# Mutating a nanobody against a bacterial N-acetyltransferase domain-containing protein

Target, a bacterial N-acetyltransferase domain-containing protein: MSPKTREAAEKGLPNALFTVTLYDKDRLIGMGRVIGDGGTVFQIVDIAVLKSYQGQGYGSLIMEHIMQYIKGVAVESTYVSLIADYPADKLYTKFGFIPTEPDSGGMYIKY

Starting nanobody, numbered sequentially along the chain: QVKLEESGGGLVQAGGSLRLSCAASERTVVNYLMAWFRQAPGAEREFVAVISPIGFFTYYADSVKGRFTISRDNAKVTVYLQMNNLKREDTAVYFCAVQISRISLEPAEGYDYWGQGTQVTVSS

The two are predicted to dock like this:
Amino acid sequence: MSPKTREAAEKGLPNALFTVTLYDKDRLIGMGRVIGDGGTVFQIVDIAVLKSYQGQGYGSLIMEHIMQYIKGVAVESTYVSLIADYPADKLYTKFGFIPTEPDSGGMYIKY
Amino acid sequence: QVKLEESGGGLVQAGGSLRLSCAASERTVVNYLMAWFRQAPGAEREFVAVISPIGFFTYYADSVKGRFTISRDNAKVTVYLQMNNLKREDTAVYFCAVQISRISLEPAEGYDYWGQGTQVTVSS
Repeated sequence: MSPKTREAAEKGLPNALFTVTLYDKDRLIGMGRVIGDGGTVFQIVDIAVLKSYQGQGYGSLIMEHIMQYIKGVAVESTYVSLIADYPADKLYTKFGFIPTEPDSGGMYIKY
Repeated sequence: QVKLEESGGGLVQAGGSLRLSCAASERTVVNYLMAWFRQAPGAEREFVAVISPIGFFTYYADSVKGRFTISRDNAKVTVYLQMNNLKREDTAVYFCAVQISRISLEPAEGYDYWGQGTQVTVSS
């Protein structure tokens, strides 16, 4: 999970459309967020499970909550995207996500 | 406000089977993790099983693995507990619960809404 500055987190986290957190007792062990305009475009971001908790279905558990949220708000022409960190693409394929290649690809700038 | 209503409890002989149902008042419940707990007389409320919103993830207490199956029908906004090979120690009031704040599988404190409970009594 990429670190975020306090300033970026304070600006961004309150504006998420939907946030999922997973706990083992009091320990935060996983999360996911949905951002977007609420209608035409949504992006799934910050899907993460702590390394020692990986391989137990928790990524799928997080995605199930996200996809049910999206199903409840999506309308015709709604576009939902994410950037799949290799090798997590099989997790997202299970939920119907399709690679954009070869017609398009992902691009980024990091500040 | 979410209301949960359990049904299907009753008296059953050891080795028998019983199916519990829990209907939710709000369709939004289909978006959330749902669980069964139980409480025997004089005991604390005990985790039994949990199912994810779509149903791809299930998790069971060790004491019921292989005998109990949790499932859900989101069209009916209902979660089920199929209990097979029942034992006397399964005697308890069974509660369904939903959590909407965060995902926390086993602790009862993580669940936001609870049903009234349904009694299951396993006789010898």

All structures and outcomes here were predicted by computation at the binding interface, not measured.

## The binder's loops against the target's helices and strand

The first candidate changed Val30 to Tyr in CDR1, Phe56 to Lys and Phe57 to Thr in CDR2, and Ile103 to Met in CDR3. Val30's backbone had hydrogen-bonded to target Gln68. Phe56 had rested on target Glu64, Lys94 and Phe95, Phe57 on target Gly57, Tyr58 and Leu61, and Ile103 on a largely hydrophobic patch around target Val20, Leu22 and Leu61. Predicted binding was greatly diminished, and the starting sequence remained the working design. No reliable pose emerged, so no single mutation could be blamed.

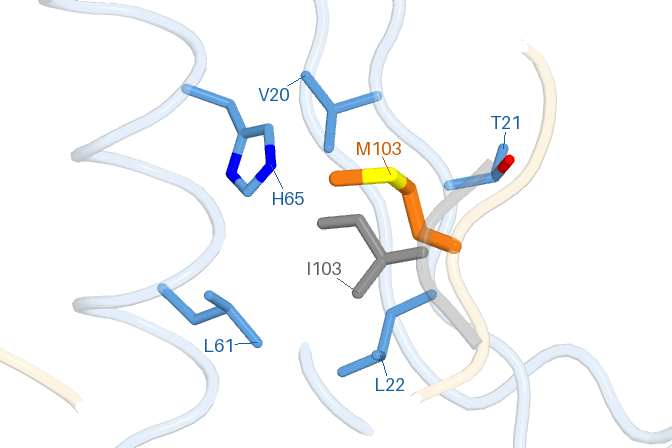
Ile103 to Met, overlaid on the earlier pose, with the old side chain gray, the new one orange, and target Val20, Thr21, Leu22, Leu61 and His65 blue. These views use one predicted model apiece and draw its polar contacts as dashes; some don't hold up in repeat predictions, and the text doesn't count them.

The next candidate changed Phe56 to Gly, removing the ring beside target Glu64, Lys94 and Phe95, and Gly110 to Ala, at a CDR3 position without lasting target contact. In silico, affinity improved, and both mutations entered the working design. Gly56 kept the backbone hydrogen bond to target Glu64, while Ala110 still made no stable contact. Glycine's flexibility may have helped CDR2 settle around the glutamate, although an indirect contribution from Ala110 could not be excluded.

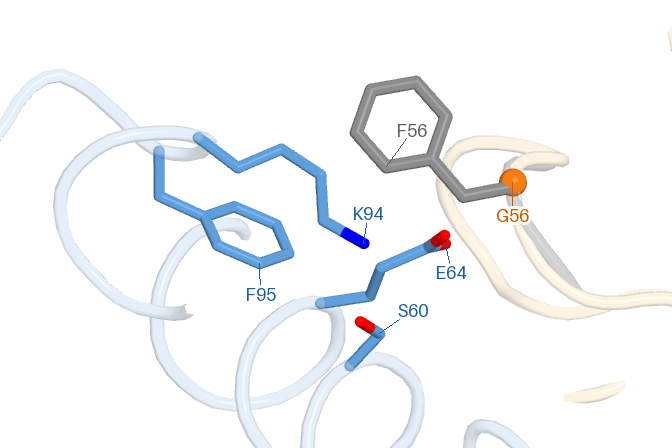
Phe56 to Gly, with target Ser60, Glu64, Lys94 and Phe95.

In CDR3, Ser104 to Tyr was paired with Leu105 to Ile. The serine had grazed target Tyr23 and Lys25, and the leucine target Tyr23, Tyr58 and Leu61. Affinity was estimated to be far lower than the working design's. Tyr104 leaned against target Tyr23, which Ile105 no longer reached. These small contact changes did not explain so large a loss.

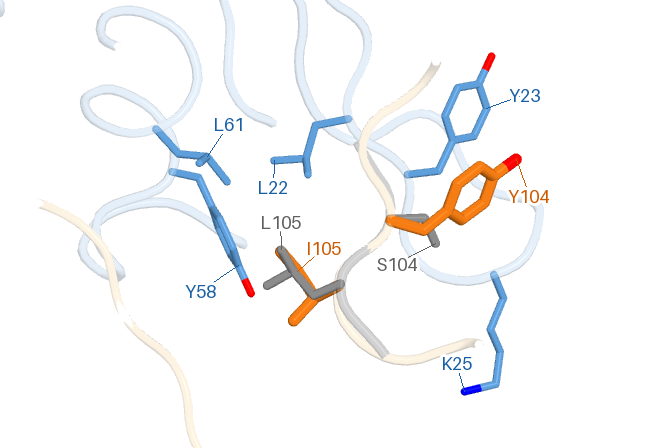
Ser104 to Tyr and Leu105 to Ile, with target Leu22, Tyr23, Lys25, Tyr58 and Leu61.

## Around target Glu64, His65 and Gln68

Leu33 to Arg in CDR1 came with Ile54 to Pro in CDR2. Leu33 had brushed target Leu61 and His65, while Ile54 had lain against target Glu64 and Gln68, its backbone hydrogen-bonded to the glutamate. With these mutations introduced, binding was predicted to weaken sharply, and the binder could not be placed with confidence. Proline lacks a backbone NH, so it may have disrupted the bonding to Glu64, though the arginine could also have been responsible.

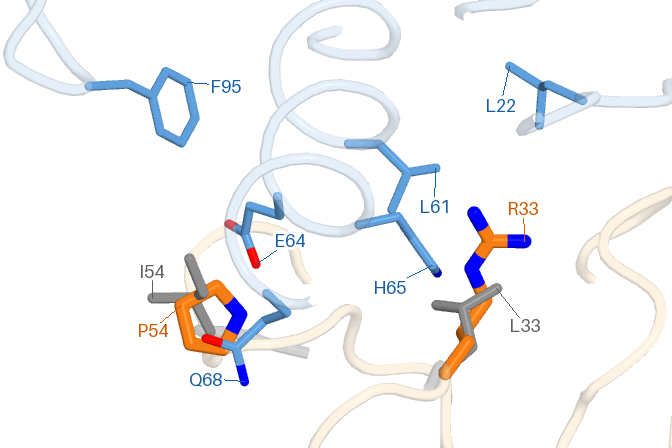
Ile54 to Pro and Leu33 to Arg, overlaid on the earlier pose, with target Leu22, Leu61, Glu64, His65, Gln68 and Phe95.

Ile54 to Leu, at the same spot against target Glu64 and Gln68, was examined with Ala108 to Pro, at a CDR3 position lacking steady contact. Predicted binding was essentially unaffected, and neither mutation was adopted. Leu54 reproduced isoleucine's contacts and Pro108 gained none, suggesting that either aliphatic side chain suited position 54.

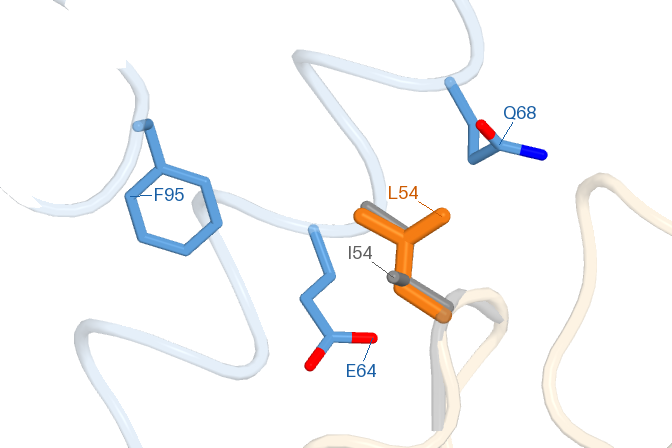
Ile54 to Leu, with target Glu64, Gln68 and Phe95.

## Where the target's strand meets its helix

Leu33 to Trp and Arg102 to Phe replaced a residue lightly touching target Leu61 and His65 and a CDR3 residue resting on target Tyr23. Computed affinity declined steeply relative to the working design. There was no dependable pose to inspect, but tryptophan may have been too bulky for the space beside the helix.

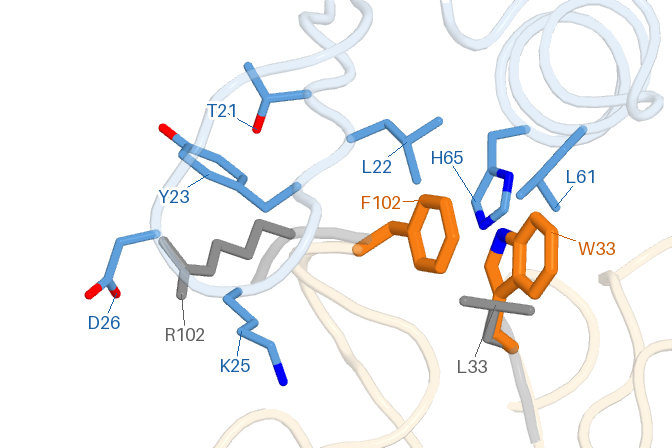
Arg102 to Phe and Leu33 to Trp, overlaid on the earlier pose, with target Thr21, Leu22, Tyr23, Lys25, Asp26, Leu61 and His65.

Another candidate combined Leu33 to Asp, Pro53 to Arg, Arg102 to Leu and Ile103 to Leu. Leu33 and CDR2's Pro53 had bordered target His65, and Arg102 target Tyr23. Ile103 had nestled among target Val20, Leu22, Leu61 and His65, pairing backbone to backbone with Thr21 and Tyr23 of the target's strand. Affinity was estimated to be lower than the working design's.

Leu102 now occupied the hydrophobic patch and Leu103 lay on target Tyr23, as though CDR3 had slipped along the strand. New hydrogen bonds included Asp33 to target His65 and Arg53 to target Gln68. However, Val30 and Ile54 lost their hold on that glutamine, and Gly55 lost its bond to target Glu64. The rearrangement apparently cost more than the new contacts returned.

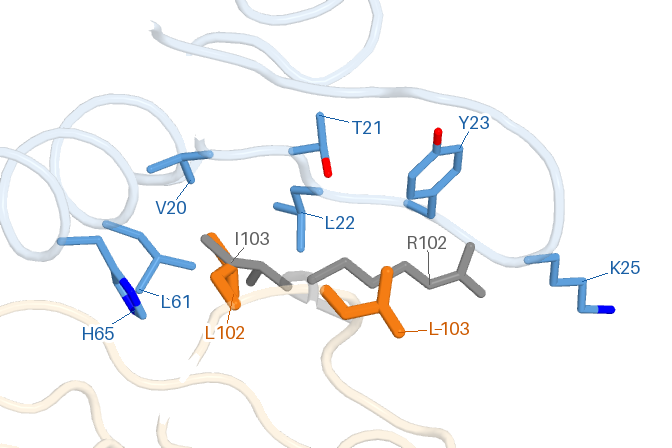
Ile103 to Leu and Arg102 to Leu, with target Val20, Thr21, Leu22, Tyr23, Lys25, Leu61 and His65.

Asn31 to Ser altered a CDR1 residue that skimmed target His65 and Gln68, and Ile103 to Thr altered the occupant of the hydrophobic patch. With both in place, binding was expected to weaken greatly. Ser31 made the same faint contacts as before. Thr103 preserved the backbone pairing but packed only against target Leu22. The likeliest cause was that the smaller, polar threonine left much of the patch uncovered, though it was not tested alone.

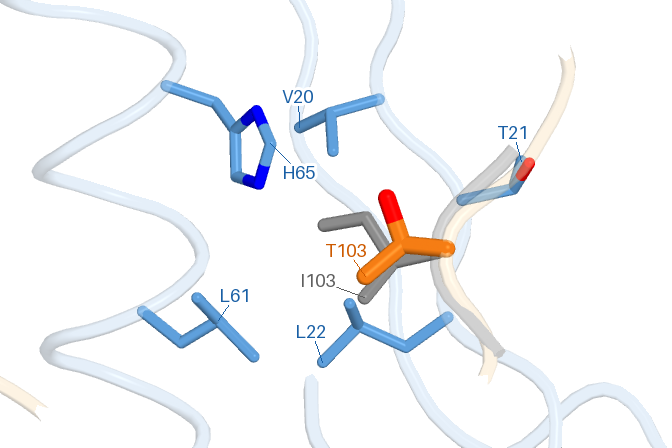
Ile103 to Thr, with target Val20, Thr21, Leu22, Leu61 and His65.

Ile103 to Thr was then examined alongside Gly55 to Thr, at a CDR2 position whose backbone bonded to target Glu64. Modelled binding was severely diminished, and the pose was uncertain. Besides the probable loss of hydrophobic packing, a branched residue at position 55 may have resisted a backbone turn that glycine allowed.

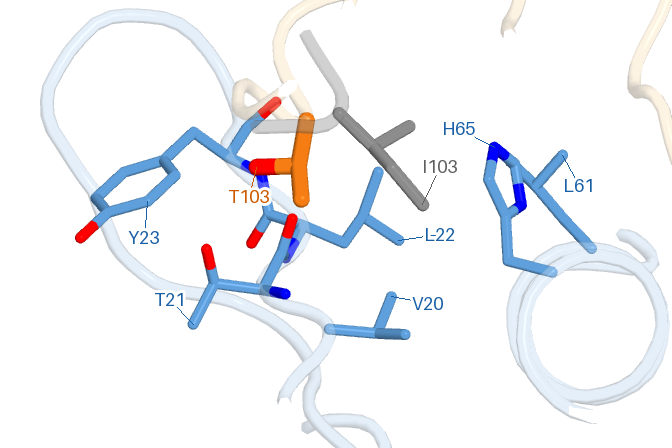
Ile103 to Thr, overlaid on the earlier pose, with target Val20, Thr21, Leu22, Tyr23, Leu61 and His65.

Leu33 to Tyr and Pro53 to Ser both fell near target His65, which the leucine had grazed and the proline had pressed against. In silico, affinity fell far below that of the working design. No trustworthy pose was found, leaving crowding by tyrosine and a loosening of CDR2 without proline as possibilities only.

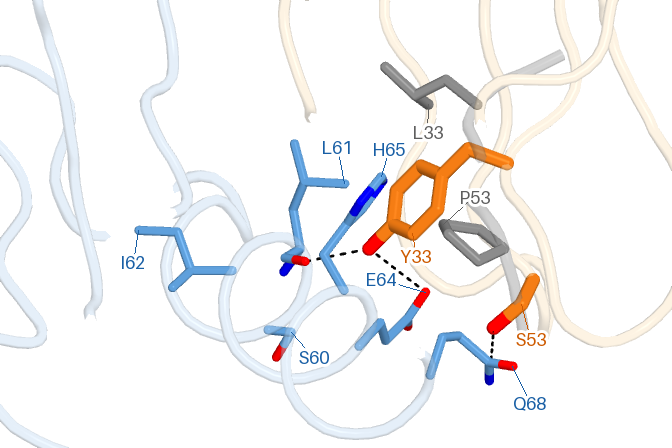
Leu33 to Tyr and Pro53 to Ser, with target Ser60, Leu61, Ile62, Glu64, His65 and Gln68.

## Target Tyr23 and the loop beyond it

Arg102 to Tyr and Ser104 to Trp put aromatic rings on both sides of binder Ile103. Arg102 had lain on target Tyr23, and Ser104 had just reached target Tyr23 and Lys25. Estimated affinity was much lower than the working design's. Yet both rings packed against Tyr23, Trp104 also met Lys25 and hydrogen-bonded to its backbone, and Pro53 gained contact with target Gln68. The contacts did not account for the loss, a reminder that touching more of the target need not improve a design.

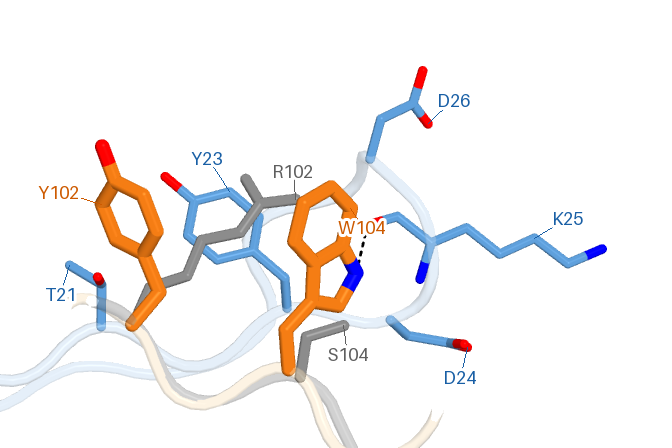
Ser104 to Trp and Arg102 to Tyr, with target Thr21, Tyr23, Asp24, Lys25 and Asp26.

The following candidate carried Ile54 to Leu, Ser101 to Gly, Arg102 to Asp and Ser104 to Arg. Ile54 had sat against target Glu64 and Gln68, Ser101 had lacked a stable partner, and Arg102 and Ser104 had flanked target Tyr23. With these mutations introduced, binding was predicted to improve, and all of them passed into the working design.

Asp102 and Arg104 both packed against target Tyr23. The aspartate added a hydrogen bond to target Thr21, while the arginine bonded to the backbone of target Lys25 and formed a salt bridge with target Asp26. Elsewhere, Asn31 gained a hydrogen bond to target Gln68. Leu54 kept the old contacts and had seemed neutral earlier, so the new polar pairings were the likeliest source of the gain. Gly101 had no steady contact but might have eased the loop into place.

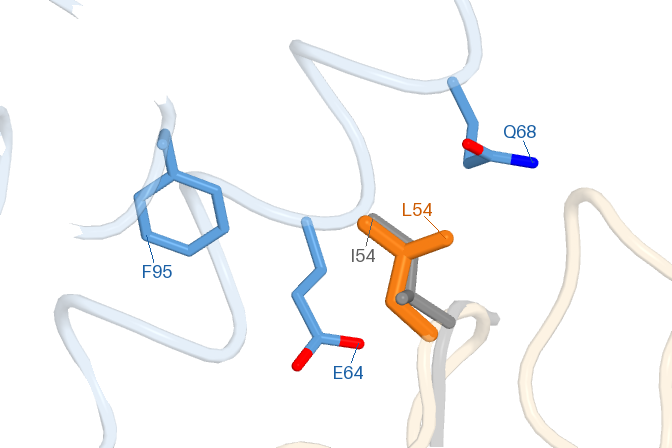
Ile54 to Leu, with target Glu64, Gln68 and Phe95.

## The polar contacts on either side of the hydrophobic patch

Leu33 to Arg, Ser52 to His, Phe57 to Trp and Arg104 to Phe were examined together. Leu33 had rested on target His65, Ser52 had hydrogen-bonded to target Glu64, Phe57 had covered target Gly57, Tyr58 and Leu61, and Arg104 had paired with target Asp26. Predicted binding was greatly diminished, with no convincing pose. Phenylalanine could not form the salt bridge, and the larger residues elsewhere may have crowded the helix.

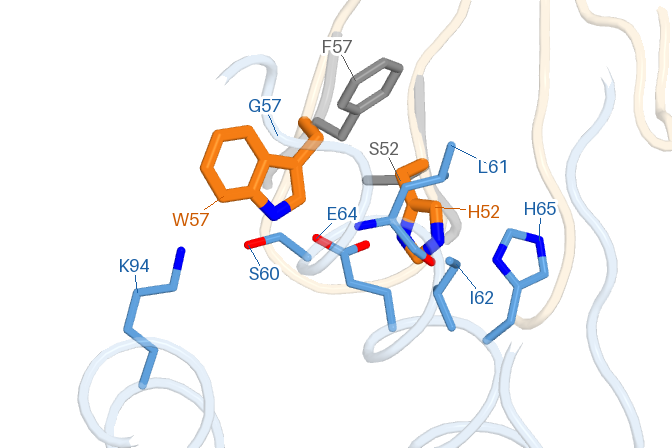
Phe57 to Trp and Ser52 to His, overlaid on the earlier pose, with target Gly57, Ser60, Leu61, Ile62, Glu64, His65 and Lys94.

Gly56 to His and Asp102 to Arg changed a residue bonded through its backbone to target Glu64 and another engaging target Thr21 and Tyr23. In silico, affinity declined relative to the working design. His56 kept the backbone bond and added packing against Glu64. Arg102 stayed on Tyr23 but made no bond to Thr21, and Val30 lost its bond to target Gln68. The result was consistent with a preference for Gly56, Asp102 or both.

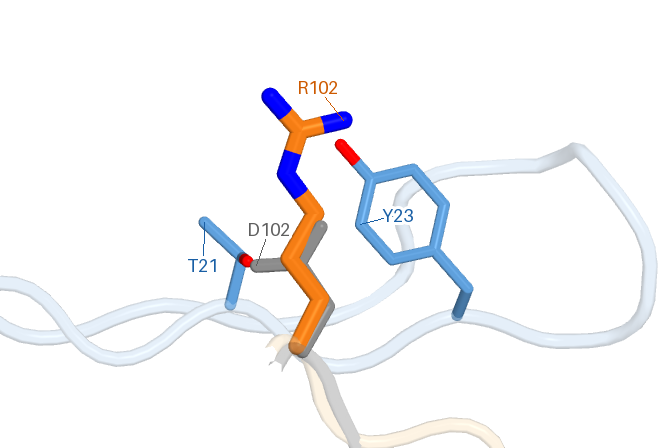
Asp102 to Arg, with target Thr21 and Tyr23.

Val30 to Asp and Ser52 to Phe replaced residues that hydrogen-bonded to target Gln68 and Glu64, respectively. Affinity was estimated to be far below the working design's, and the binder's placement was unreliable. Phenylalanine lacks serine's hydroxyl and may have pushed the glutamate away from CDR2, although the new charge at position 30 could also have mattered.

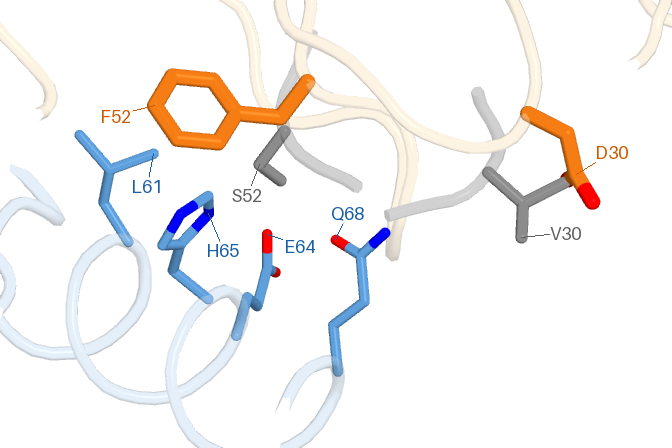
Ser52 to Phe and Val30 to Asp, with target Leu61, Glu64, His65 and Gln68.

Ile103 to Arg and Arg104 to Gly changed the residues holding the target's hydrophobic patch and its Lys25 and Asp26. With both introduced, binding was predicted to weaken drastically. No well-defined pose resulted, plausibly because a charge now faced a nonpolar surface while the side chain behind the salt bridge was gone.

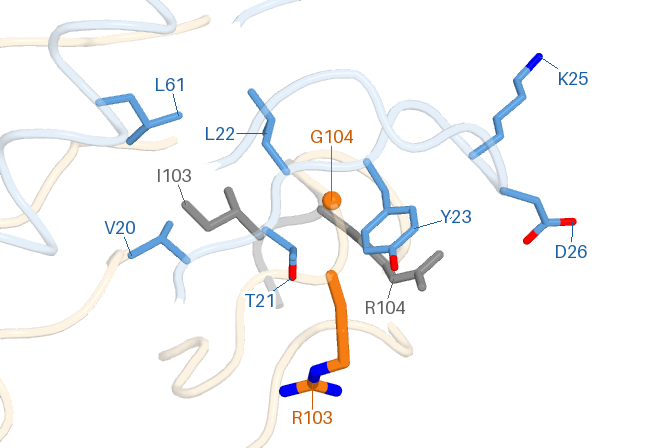
Ile103 to Arg and Arg104 to Gly, overlaid on the earlier pose, with target Val20, Thr21, Leu22, Tyr23, Lys25, Asp26 and Leu61.

## The whole interface

The best design carried Ile54 to Leu, Phe56 to Gly, Ser101 to Gly, Arg102 to Asp, Ser104 to Arg and Gly110 to Ala. Its interface was modelled with confidence, and its predicted binding was far better than the starting nanobody's.

Final sequence: QVKLEESGGGLVQAGGSLRLSCAASERTVVNYLMAWFRQAPGAEREFVAVISPLGGFTYYADSVKGRFTISRDNAKVTVYLQMNNLKREDTAVYFCAVQIGDIRLEPAEAYDYWGQGTQVTVSS

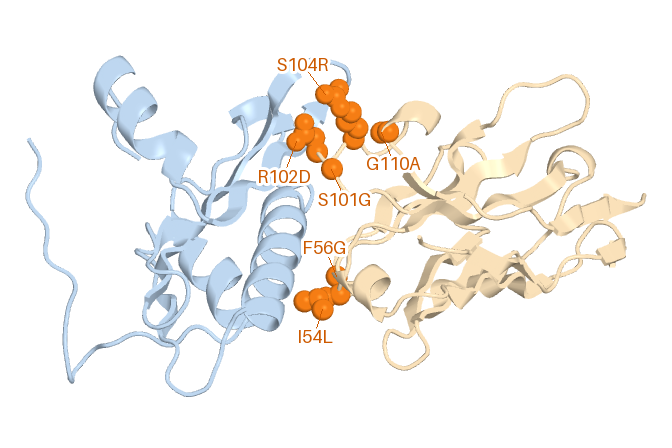
The final complex, with the target pale blue, the binder pale orange, and side chains that differ from the start as orange spheres.

In CDR3, the predictions favored isoleucine at position 103, its side chain covering target Val20, Leu22, Leu61 and His65 and its backbone paired with the strand. Beside it they favored charged residues with specific partners: Asp102 for target Thr21, and the long, positive Arg104 for target Asp26 and the Lys25 backbone.

In CDR2, they favored small residues around target Glu64, with hydrogen bonds from Ser52 and the backbone of positions 54 to 56. Leucine or isoleucine suited position 54, and Phe57 supplied a ring against target Tyr58 and Leu61. Leu33 and Pro53 covered target His65, while Val30 and Asn31 bonded to target Gln68.

The predictions disfavored candidates with polar or charged residues at binder position 103, aromatics at 102 or 104, bulk at 52, proline at 54, or charged or aromatic replacements for Leu33. Because every candidate combined mutations, each of these preferences remained an inference.